Biochemist: The target is the anaerobic ribonucleoside-triphosphate reductase-activating protein from Straboviridae: MNFDRIYNMDVVNGKGIRVVLFVTGCNHKCDGCYNKSTWNPRNGKPYTEETENELIRLLSNPHVDGLTLTGGDPFYRTNHPVLLKLLQRVRNELPGKNVWVWTGYTLEALQSDTERCKLLPFIDVLIDGKYEKIYRLRNRFAVRTISD

The starting antibody Fv is: VH: DVQLQESGPSLVKPSQTLSLTCSVTGDSVKYYAWSWIRKFPGNRLEYMGYVNYGGNTEYNPSLKSRISITRDTSKNQYYLDLNSVTTEDTATYYCANNAKLYWGQGTLVTVSA VL: DIVLTQSPATLSVTPGNSVSLSCRASQSINIFLHWYQQKSHESPRLLIKYATELESGIPSRFSGSGSGTDFTLSINSVETEDFGMYFCQQNRKLPYTFGGGTKLEIK

Predicted complex (target, then binder):
């Protein structure tokens, strides 16, 4: 997996103060929508263990509310297996940090995909890119949005 | 391969501080979250707390006035201090990695006069 | 605190038979439940993470199922090395908690 950029203390890519990971790679650009570079999976920098450790360090700040995954598509074939590992670390090391994800996939397509669906229990807010809808995952596999 | 090894006294007197060391090989204690877990006689397990990458700690509320978890990245070790122990603190103490979910071998600590 | 109730407390089985171990949570923990095996004088060994994911190097006769409040660890065709203690653990909400354990013993 490659990534374009990490923003620290961001306030525009989700609710509250965010650490934002911009991944590269997107299926939707393959249909001729690709124009310049940030959607190409070969662009950006390699995502390494050091990259993941830096994300966890930034997220450790008590003023940071959570992680946002965006850029290309977090569910692109080279991205989602790596991001599953990251989301597991966030859950295990940083309980209480929320996760926002922006995608070109519909929630329904993700729910029926045997591999990509594995990320859904770790996601608090999914912004579906085709219809730009905000879904809060409400089934027992998803994080609850209500505090009771 | 990653190994976690607990060390410290096997006998501690009531009212003293129980101090344990976890020595880590194959990973760095500066990354991930590192925890202490104890197993009482009768097989009851209690999660005691952890220290994470940012140096932040989270403690079980039942222990928060008595517990301290610290680390030394230069020695690749992290530590448990449990103050004011009683015989009810007799247990096998484990260090563990929260991210990768693996445990050390455990060390029995007996609190007795 | 989230209470994890394991049942039965002891399960006697003849090698070759299959068994199921139960863990029930006092409130929903989604998929954030893990299963450990602990044999005498050994450290706990992770078997299943996130309710259903088999840990690398664990035999395929082990499987996990469930979500929310009701979870099951299944062992198909129990082998002699499977005897020991089994614990469930939740990391959905602090403080993290463990079940009371199930002892799997030879019949």
């Amino acid at each position: 997996m490659n990534f374009d950029r990490i923003y620290n203390m961001d306030v525009v890519n989700g609710k509250g103060i965010r650490v934002v990971l911009f991944v590269t790679g997107c299926n939707h650009k393959c249909d001729g929508c690709y124009n310049k570079s940030t959607w190409n999976p070969r662009n950006g920098k390699p995502y390494t263990e050091e990259t993941e450790n830096e994300l966890i360090r930034l997220l450790s700040n008590p003023h940071v509310d959570g992680l946002t995954l965006t850029g290309g598509d977090p569910f692109y074939r080279t991205n989602h297996p790596v991001l599953l590992k990251l989301l597991q670390r966030v859950r295990n090391e940083l309980p209480g940090k929320n996760v926002w994800v922006w995608t070109g996939y519909t929630l329904e397509a993700l729910q029926s995909d045997t591999e990509r669906c594995k990320l859904l229990p770790f996601i608090d807010v999914l912004i579906d890119g085709k219809y730009e809808k905000i879904y809060r995952l409400r089934n027992r596999f998803a994080v609850r949005t209500i505090s009771d | 391969d990653v190994q976690l090894q607990e060390s410290g006294p096997s006998l501690v007197k009531p009212s003293q501080t129980l101090s344990l060391t976890c020595s880590v090989t194959g990973d760095s204690v500066k990354y991930y979250a590192w925890s202490w877990i104890r197993k009482f006689p009768g097989n009851r397990l209690e999660y005691m707390g952890y220290v994470n990458y940012g140096g932040n700690t989270e403690y079980n509320p039942s222990l928060k006035s008595r517990i301290s978890i610290t680390r030394d990245t230069s020695k690749n070790q992290y530590y448990l201090d449990l103050n004011s122990v009683t015989t009810e603190d007799t247990a096998t103490y484990y260090c563990a990695n929260n991210a990768k979910l693996y445990w050390g071998q455990g060390t029995l600590v007996t609190v007795s006069a | 605190d989230i209470v994890l109730t394991q049942s039965p407390a002891t399960l006697s089985v003849t090698p070759g038979n299959s068994v199921s171990l139960s863990c029930r949570a006092s409130q929903s923990i989604n998929i954030f439940l893990h299963w450990y095996q602990q044999k005498s004088h050994e450290s706990p060994r992770l078997l299943i993470k996130y309710a259903t994911e088999l840990e690398s190097g664990i035999p395929s006769r082990f499987s996990g199922s469930g979500s929310g409040t009701d979870f099951t660890l299944s062992i198909n065709s129990v082998e002699t090395e499977d005897f020991g203690m089994y614990f469930c653990q939740q990391n959905r909400k602090l403080p993290y908690t463990f079940g009371g354990g199930t002892k799997l013993e030879i019949k």

Where does it sit?

Structural biologist: Against helical target residues, including N53, I56, R89, R91, N92, E93 and F122, and the loop residues L94 and P95. Antibody residues carry HC or LC, for heavy or light chain, numbered sequentially along each; unprefixed residues are the target's. All structures and outcomes here are computed, not measured.

Biochemist: With the start as our reference, what does HC Y32M/N52D do?

Structural biologist: HC Y32 hydrogen-bonds to E49 and lies against R89 and E93, while HC N52 grazes E93 and L94. The mutant is predicted to weaken binding sharply, with no reliable pose. Losing the hydroxyl or placing an acid beside E93 could be responsible.

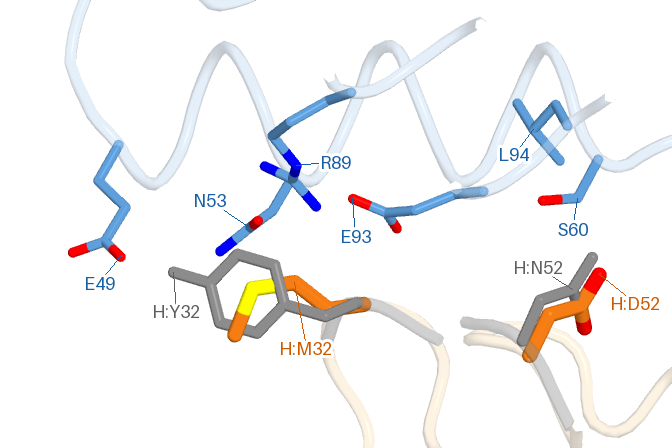
HC Y32M/N52D overlaid on the reference pose near E49, R89 and E93, with old side chains gray, new ones orange and target residues blue. Throughout, dashed lines are the polar contacts of just the one model drawn; some don't hold up in repeat predictions, and the text doesn't count them.

Biochemist: And LC S28R?

Structural biologist: LC S28 has no lasting contact with the target. The swap ranks far lower and leaves the pose uncertain, which the contacts don't explain.

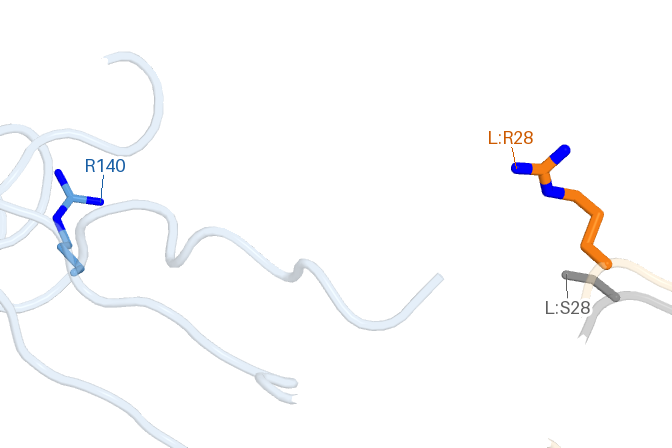
LC S28R with target R140.

Biochemist: What about HC N98D/LC F32N?

Structural biologist: HC N98 brushes N92, and LC F32 rests on R91, P121 and F122. This is a much poorer predicted binder, without a dependable pose. A small amide probably cannot cover that greasy patch as a ring does, though the new acid may also contribute.

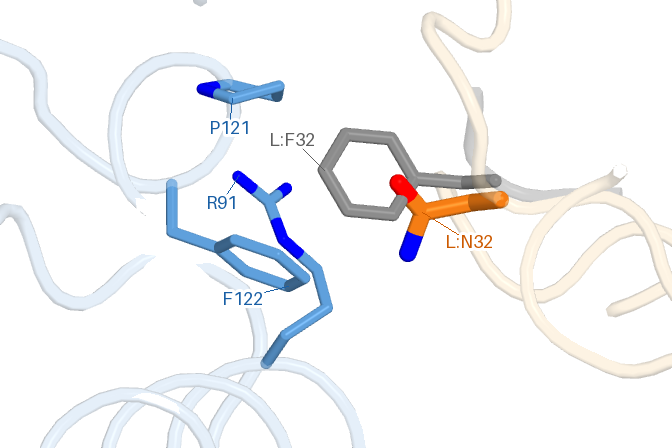
LC F32N on the reference pose, beside R91, P121 and F122.

Biochemist: How does HC N56S/LC Y50L/Y96L fare?

Structural biologist: LC Y50 packs against Q88 and F122 and hydrogen-bonds to N92. HC N56 skims S60, and LC Y96 skims N92 and P95. The mutant is predicted to impair binding severely, and no clear pose emerges. Leucine offers neither ring nor hydroxyl, so I suspect LC Y50L, but it isn't isolated.

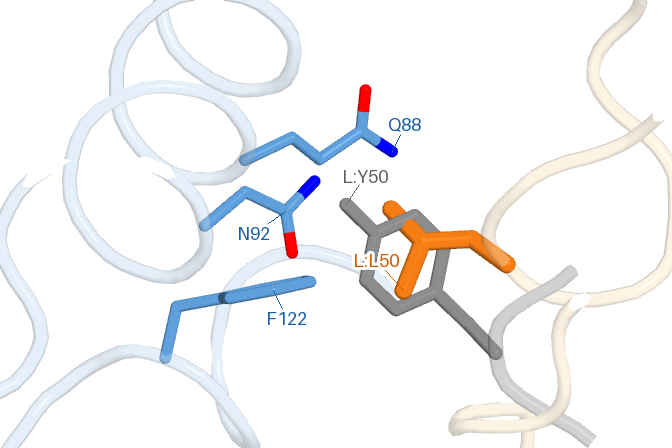
LC Y50L with Q88, N92 and F122.

Biochemist: And HC N56K alone?

Structural biologist: That asparagine only just reaches S60. Lysine ranks far lower, with no trustworthy placement. A long, charged side chain may suit this spot badly, though so light a contact explains little.

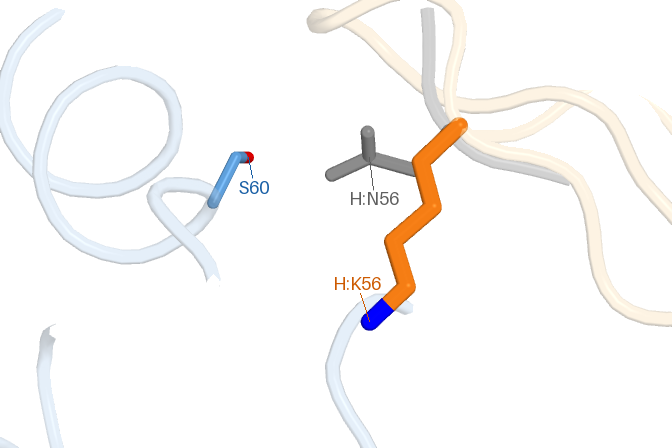
HC N56K on the reference pose, near S60.

Biochemist: What happens with HC N52D/LC N30S?

Structural biologist: HC N52 borders E93 and L94, and LC N30 leans on F141. The pair is predicted to weaken binding greatly, leaving the pose unresolved. Both mutants containing HC N52D fare badly, consistent with repulsion from E93, but each has another swap.

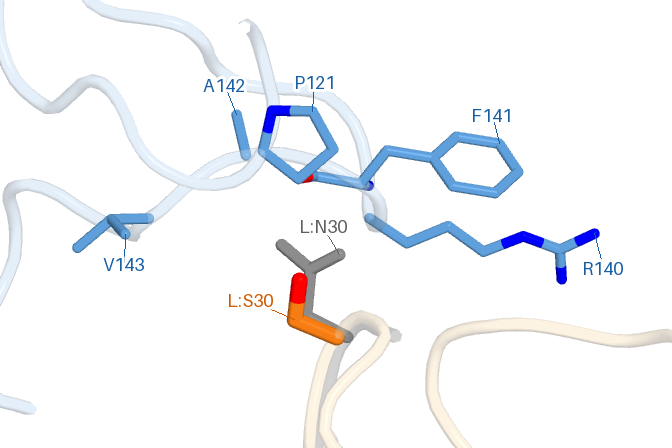
LC N30S on the reference pose, near P121 and F141.

Biochemist: And HC Y32A/G54T/A99V?

Structural biologist: HC Y32 contacts E49, R89 and E93, HC G54 grazes S60, and HC A99 sits against E93. The result is a far poorer predicted binder with no settled pose. Removing a ring could leave a gap, while the branched replacements could crowd the target.

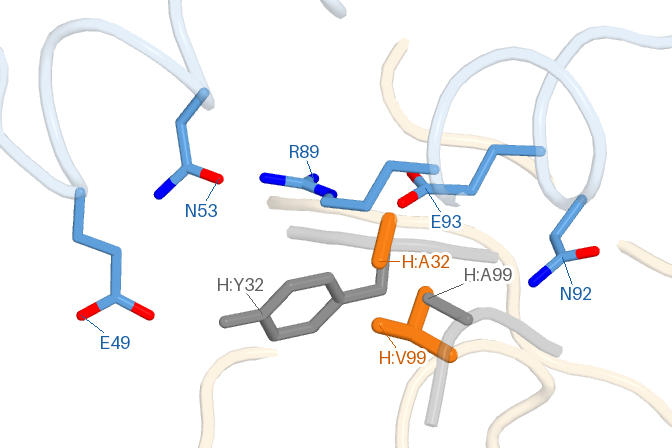
HC Y32A/A99V on the reference pose, with E49, R89 and E93.

Biochemist: What of HC A33G/Y50E/G54S?

Structural biologist: HC A33 touches E93, HC Y50 lies on P95, and HC G54 is at the edge of S60. It ranks far lower, and its placement is unreliable. Aromatic rings pair well with proline, so glutamate is a plausible culprit among the three.

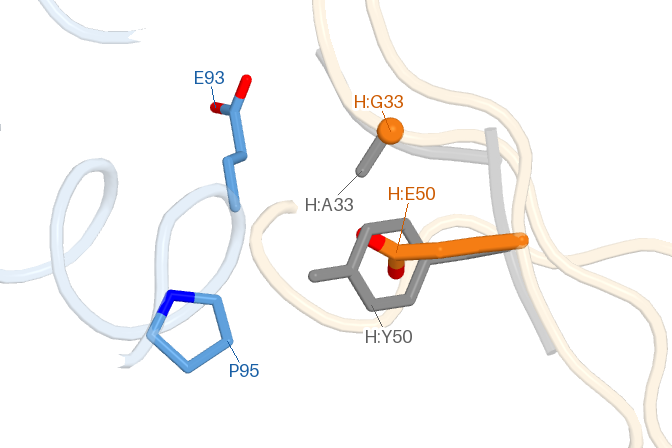
HC A33G/Y50E on the reference pose, beside E93 and P95.

Biochemist: How about HC Y53D/LC Y50K/L94I?

Structural biologist: HC Y53 covers N53, I56 and R57, LC Y50 engages Q88, N92 and F122, and LC L94 has no stable partner. Together the swaps are predicted to impair binding heavily, with no convincing pose. Charges replace two rings beside hydrophobic residues, and either may be costly.

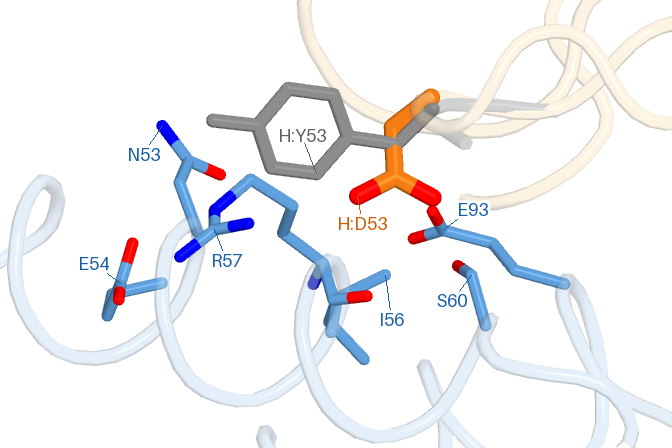
HC Y53D on the reference pose, near N53, I56 and R57.

Biochemist: And HC Y53V?

Structural biologist: It replaces that same tyrosine over N53, I56 and R57. The swap is predicted to strengthen binding, so this mutant becomes the reference. Valine packs against I56, and elsewhere LC E53 gains a hydrogen bond to Q88. A compact hydrophobe may suit the isoleucine while letting the Fv settle differently.

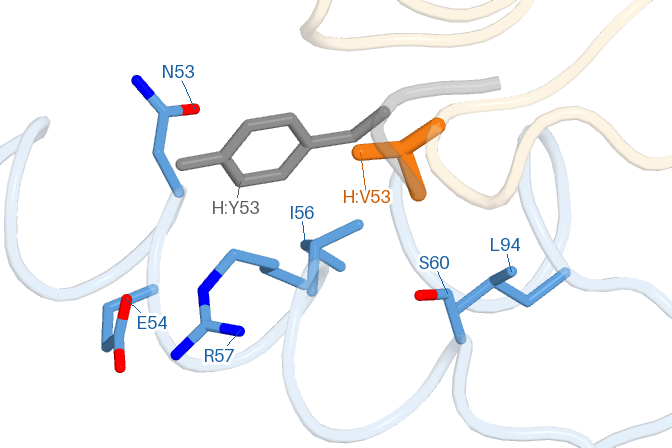
HC Y53V with N53, I56 and R57.

Biochemist: What does HC N98S/LC R92Q do on that background?

Structural biologist: In this reference, HC N98 has a backbone hydrogen bond to N92. LC R92 has one to R91, but also brings two positive charges together. The mutant is a better predicted binder, and both swaps carry forward.

LC Q92 hydrogen-bonds to R91, while HC S98 merely brushes N92. HC A33 gains a backbone bond to E93, HC N56 bonds to the S60 backbone, and HC N52 trades its bond to the E93 backbone for packing on L94. LC N91 loses a backbone bond to R91. Relief of repulsion is a likely reason, though neither swap is isolated.

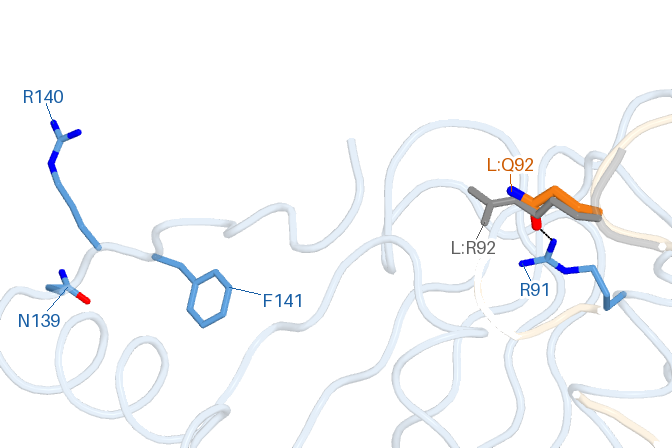
LC R92Q beside R91.

Biochemist: And HC S98Y?

Structural biologist: The serine makes only glancing contact with N92. Tyrosine ranks far lower and yields no credible pose. A position that accepts asparagine and serine may lack room for a ring.

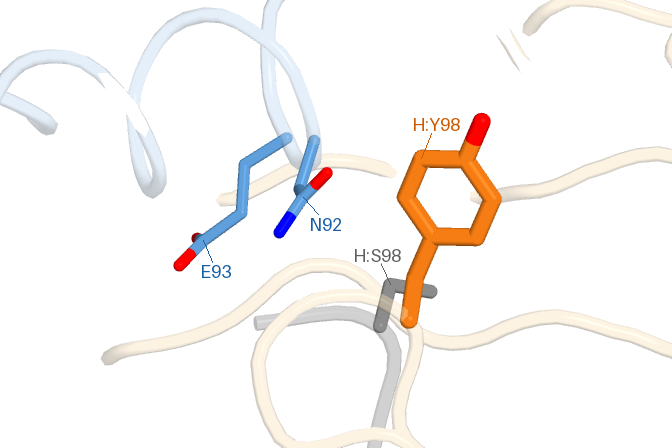
HC S98Y with N92 and E93.

Biochemist: What about HC A33G/E58Y/LC N30S?

Structural biologist: HC A33 packs against E93 and bonds to it through the backbone. HC E58 has no persistent contact, and LC N30 now just grazes P121. The mutant is predicted to improve binding and becomes the reference.

HC G33 keeps the backbone bond without the packing, HC Y58 stays off the target, and LC S30 still grazes P121. LC L94 now rests on P95, perhaps reflecting a closer fit, but no single swap can take credit. HC A33G and LC N30S both appeared in poorly ranked mutants, so context matters.

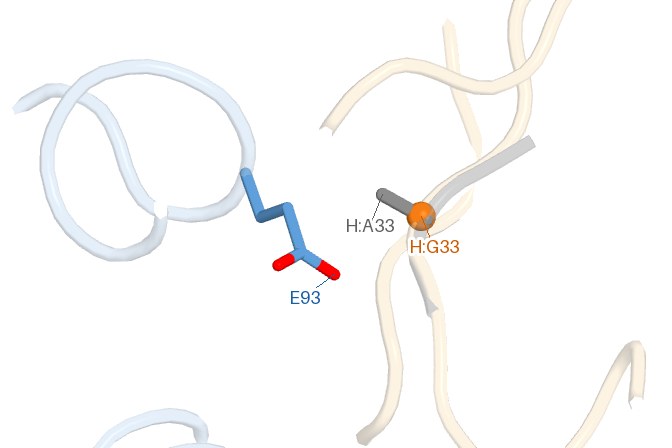
HC A33G beside E93.

Biochemist: How does HC V29S/Y32M/W34Y compare?

Structural biologist: Of those, only HC Y32 holds a steady contact, against R89. It ranks about the same, and the reference stays. Methionine lightly touches R89 and E93, and the other two remain off the target. HC V53 loses its packing on R57, and backbone bonds from HC G54 to S60 and HC A99 to N92 disappear. The ring seems dispensable here, though the contacts don't explain why those losses cost so little.

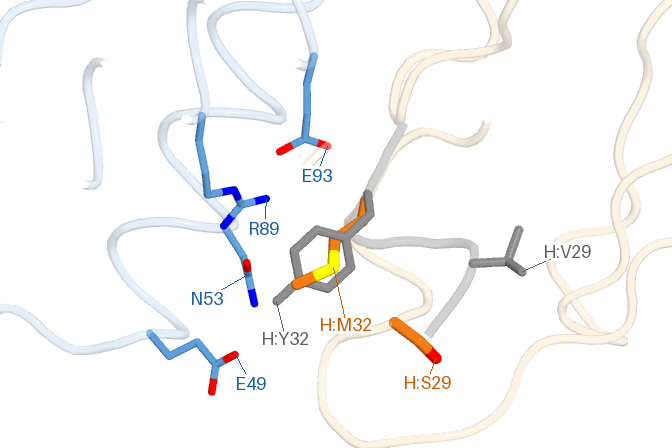
HC V29S/Y32M with E49, N53, R89 and E93.

Biochemist: And HC Y32M/K100L?

Structural biologist: HC Y32 lies on R89, and HC K100 has no regular partner. This is a much poorer predicted binder, lacking a reliable pose. Since methionine was tolerated in other company, HC K100L is suspect, perhaps through its effect on loop shape.

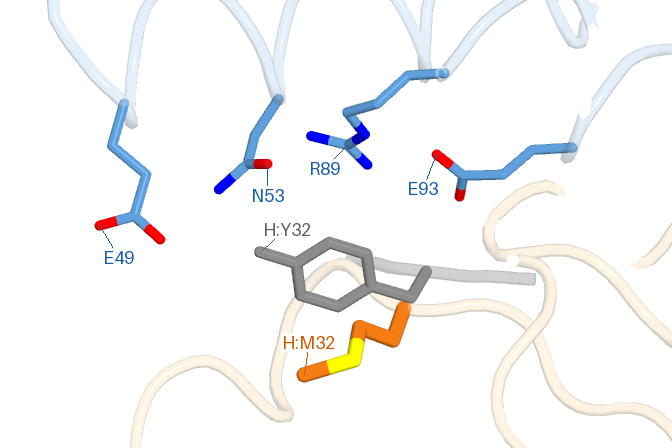
HC Y32M on the reference pose, near R89 and E93.

Biochemist: What comes of HC G33L/LC Y96F?

Structural biologist: HC G33 makes its backbone bond to E93, while LC Y96 skims R91, N92 and P95. The pair is predicted to weaken binding markedly, and the pose becomes uncertain. Leucine probably crowds E93, although the missing hydroxyl could matter too.

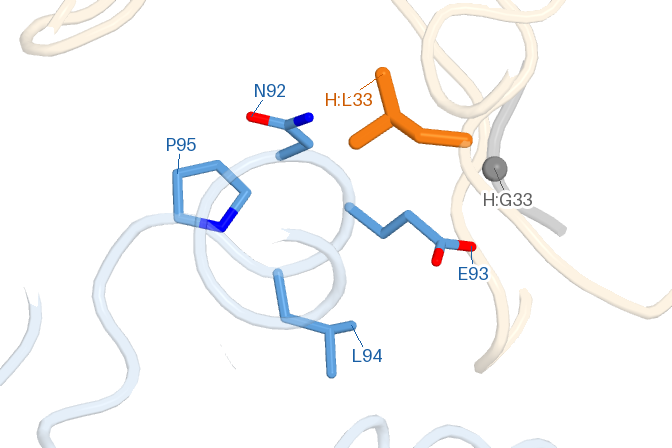
HC G33L on the reference pose, with N92, E93, L94 and P95.

Biochemist: And HC Y32A/G33S/LC L94I?

Structural biologist: Those residues meet R89, E93 and P95, respectively. The mutant ranks far lower, with no firm placement. Alanine may leave R89 uncovered, while serine and isoleucine may disturb close fits; their effects can't be separated.

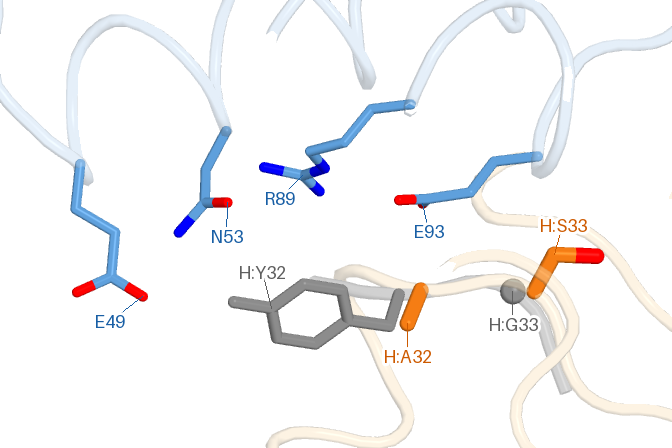
HC Y32A/G33S with R89 and E93.

Biochemist: Which design is best overall?

Structural biologist: The one with HC A33G/Y53V/E58Y/N98S and LC N30S/R92Q, a far better predicted binder than the start, with a confidently modelled interface: VH: DVQLQESGPSLVKPSQTLSLTCSVTGDSVKYYGWSWIRKFPGNRLEYMGYVNVGGNTYYNPSLKSRISITRDTSKNQYYLDLNSVTTEDTATYYCANSAKLYWGQGTLVTVSA VL: DIVLTQSPATLSVTPGNSVSLSCRASQSISIFLHWYQQKSHESPRLLIKYATELESGIPSRFSGSGSGTDFTLSINSVETEDFGMYFCQQNQKLPYTFGGGTKLEIK

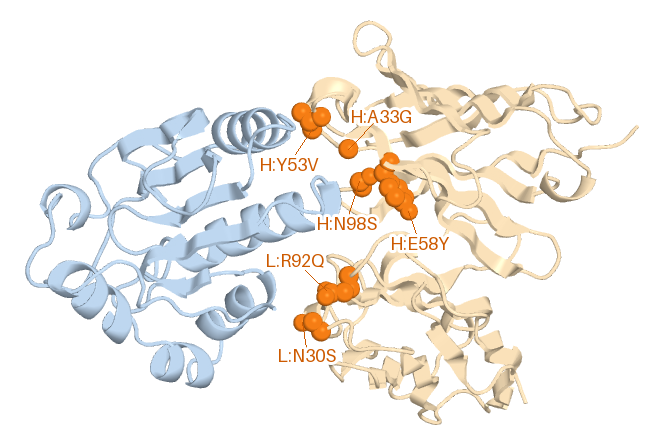
The final complex, with the target pale blue, the binder pale orange and side chains that differ from the start as orange spheres.

Biochemist: So what does this target want?

Structural biologist: The predictions favor aromatic cover at LC F32 and LC Y50 for the surface around F122, at HC Y50 for P95, and at HC Y31 for N53. HC Y32 covers R89, though methionine can sometimes stand in. Aliphatic side chains suit HC V53 against I56 and LC L94 against P95.

They favor neutral polar partners for R91 and N92, namely LC Q92 and LC N91, with LC E53 bonding to Q88. Small residues at HC G33, HC G54 and HC A99 allow backbone bonds to E93, S60 and N92.

They disfavor bulk at HC 98, lysine at HC 56 and arginine at LC 28. With less certainty, since those swaps came in groups, they also argue against bulk at HC 33, an acid near E93, a positive charge facing R91, and losing the rings over F122 and P95.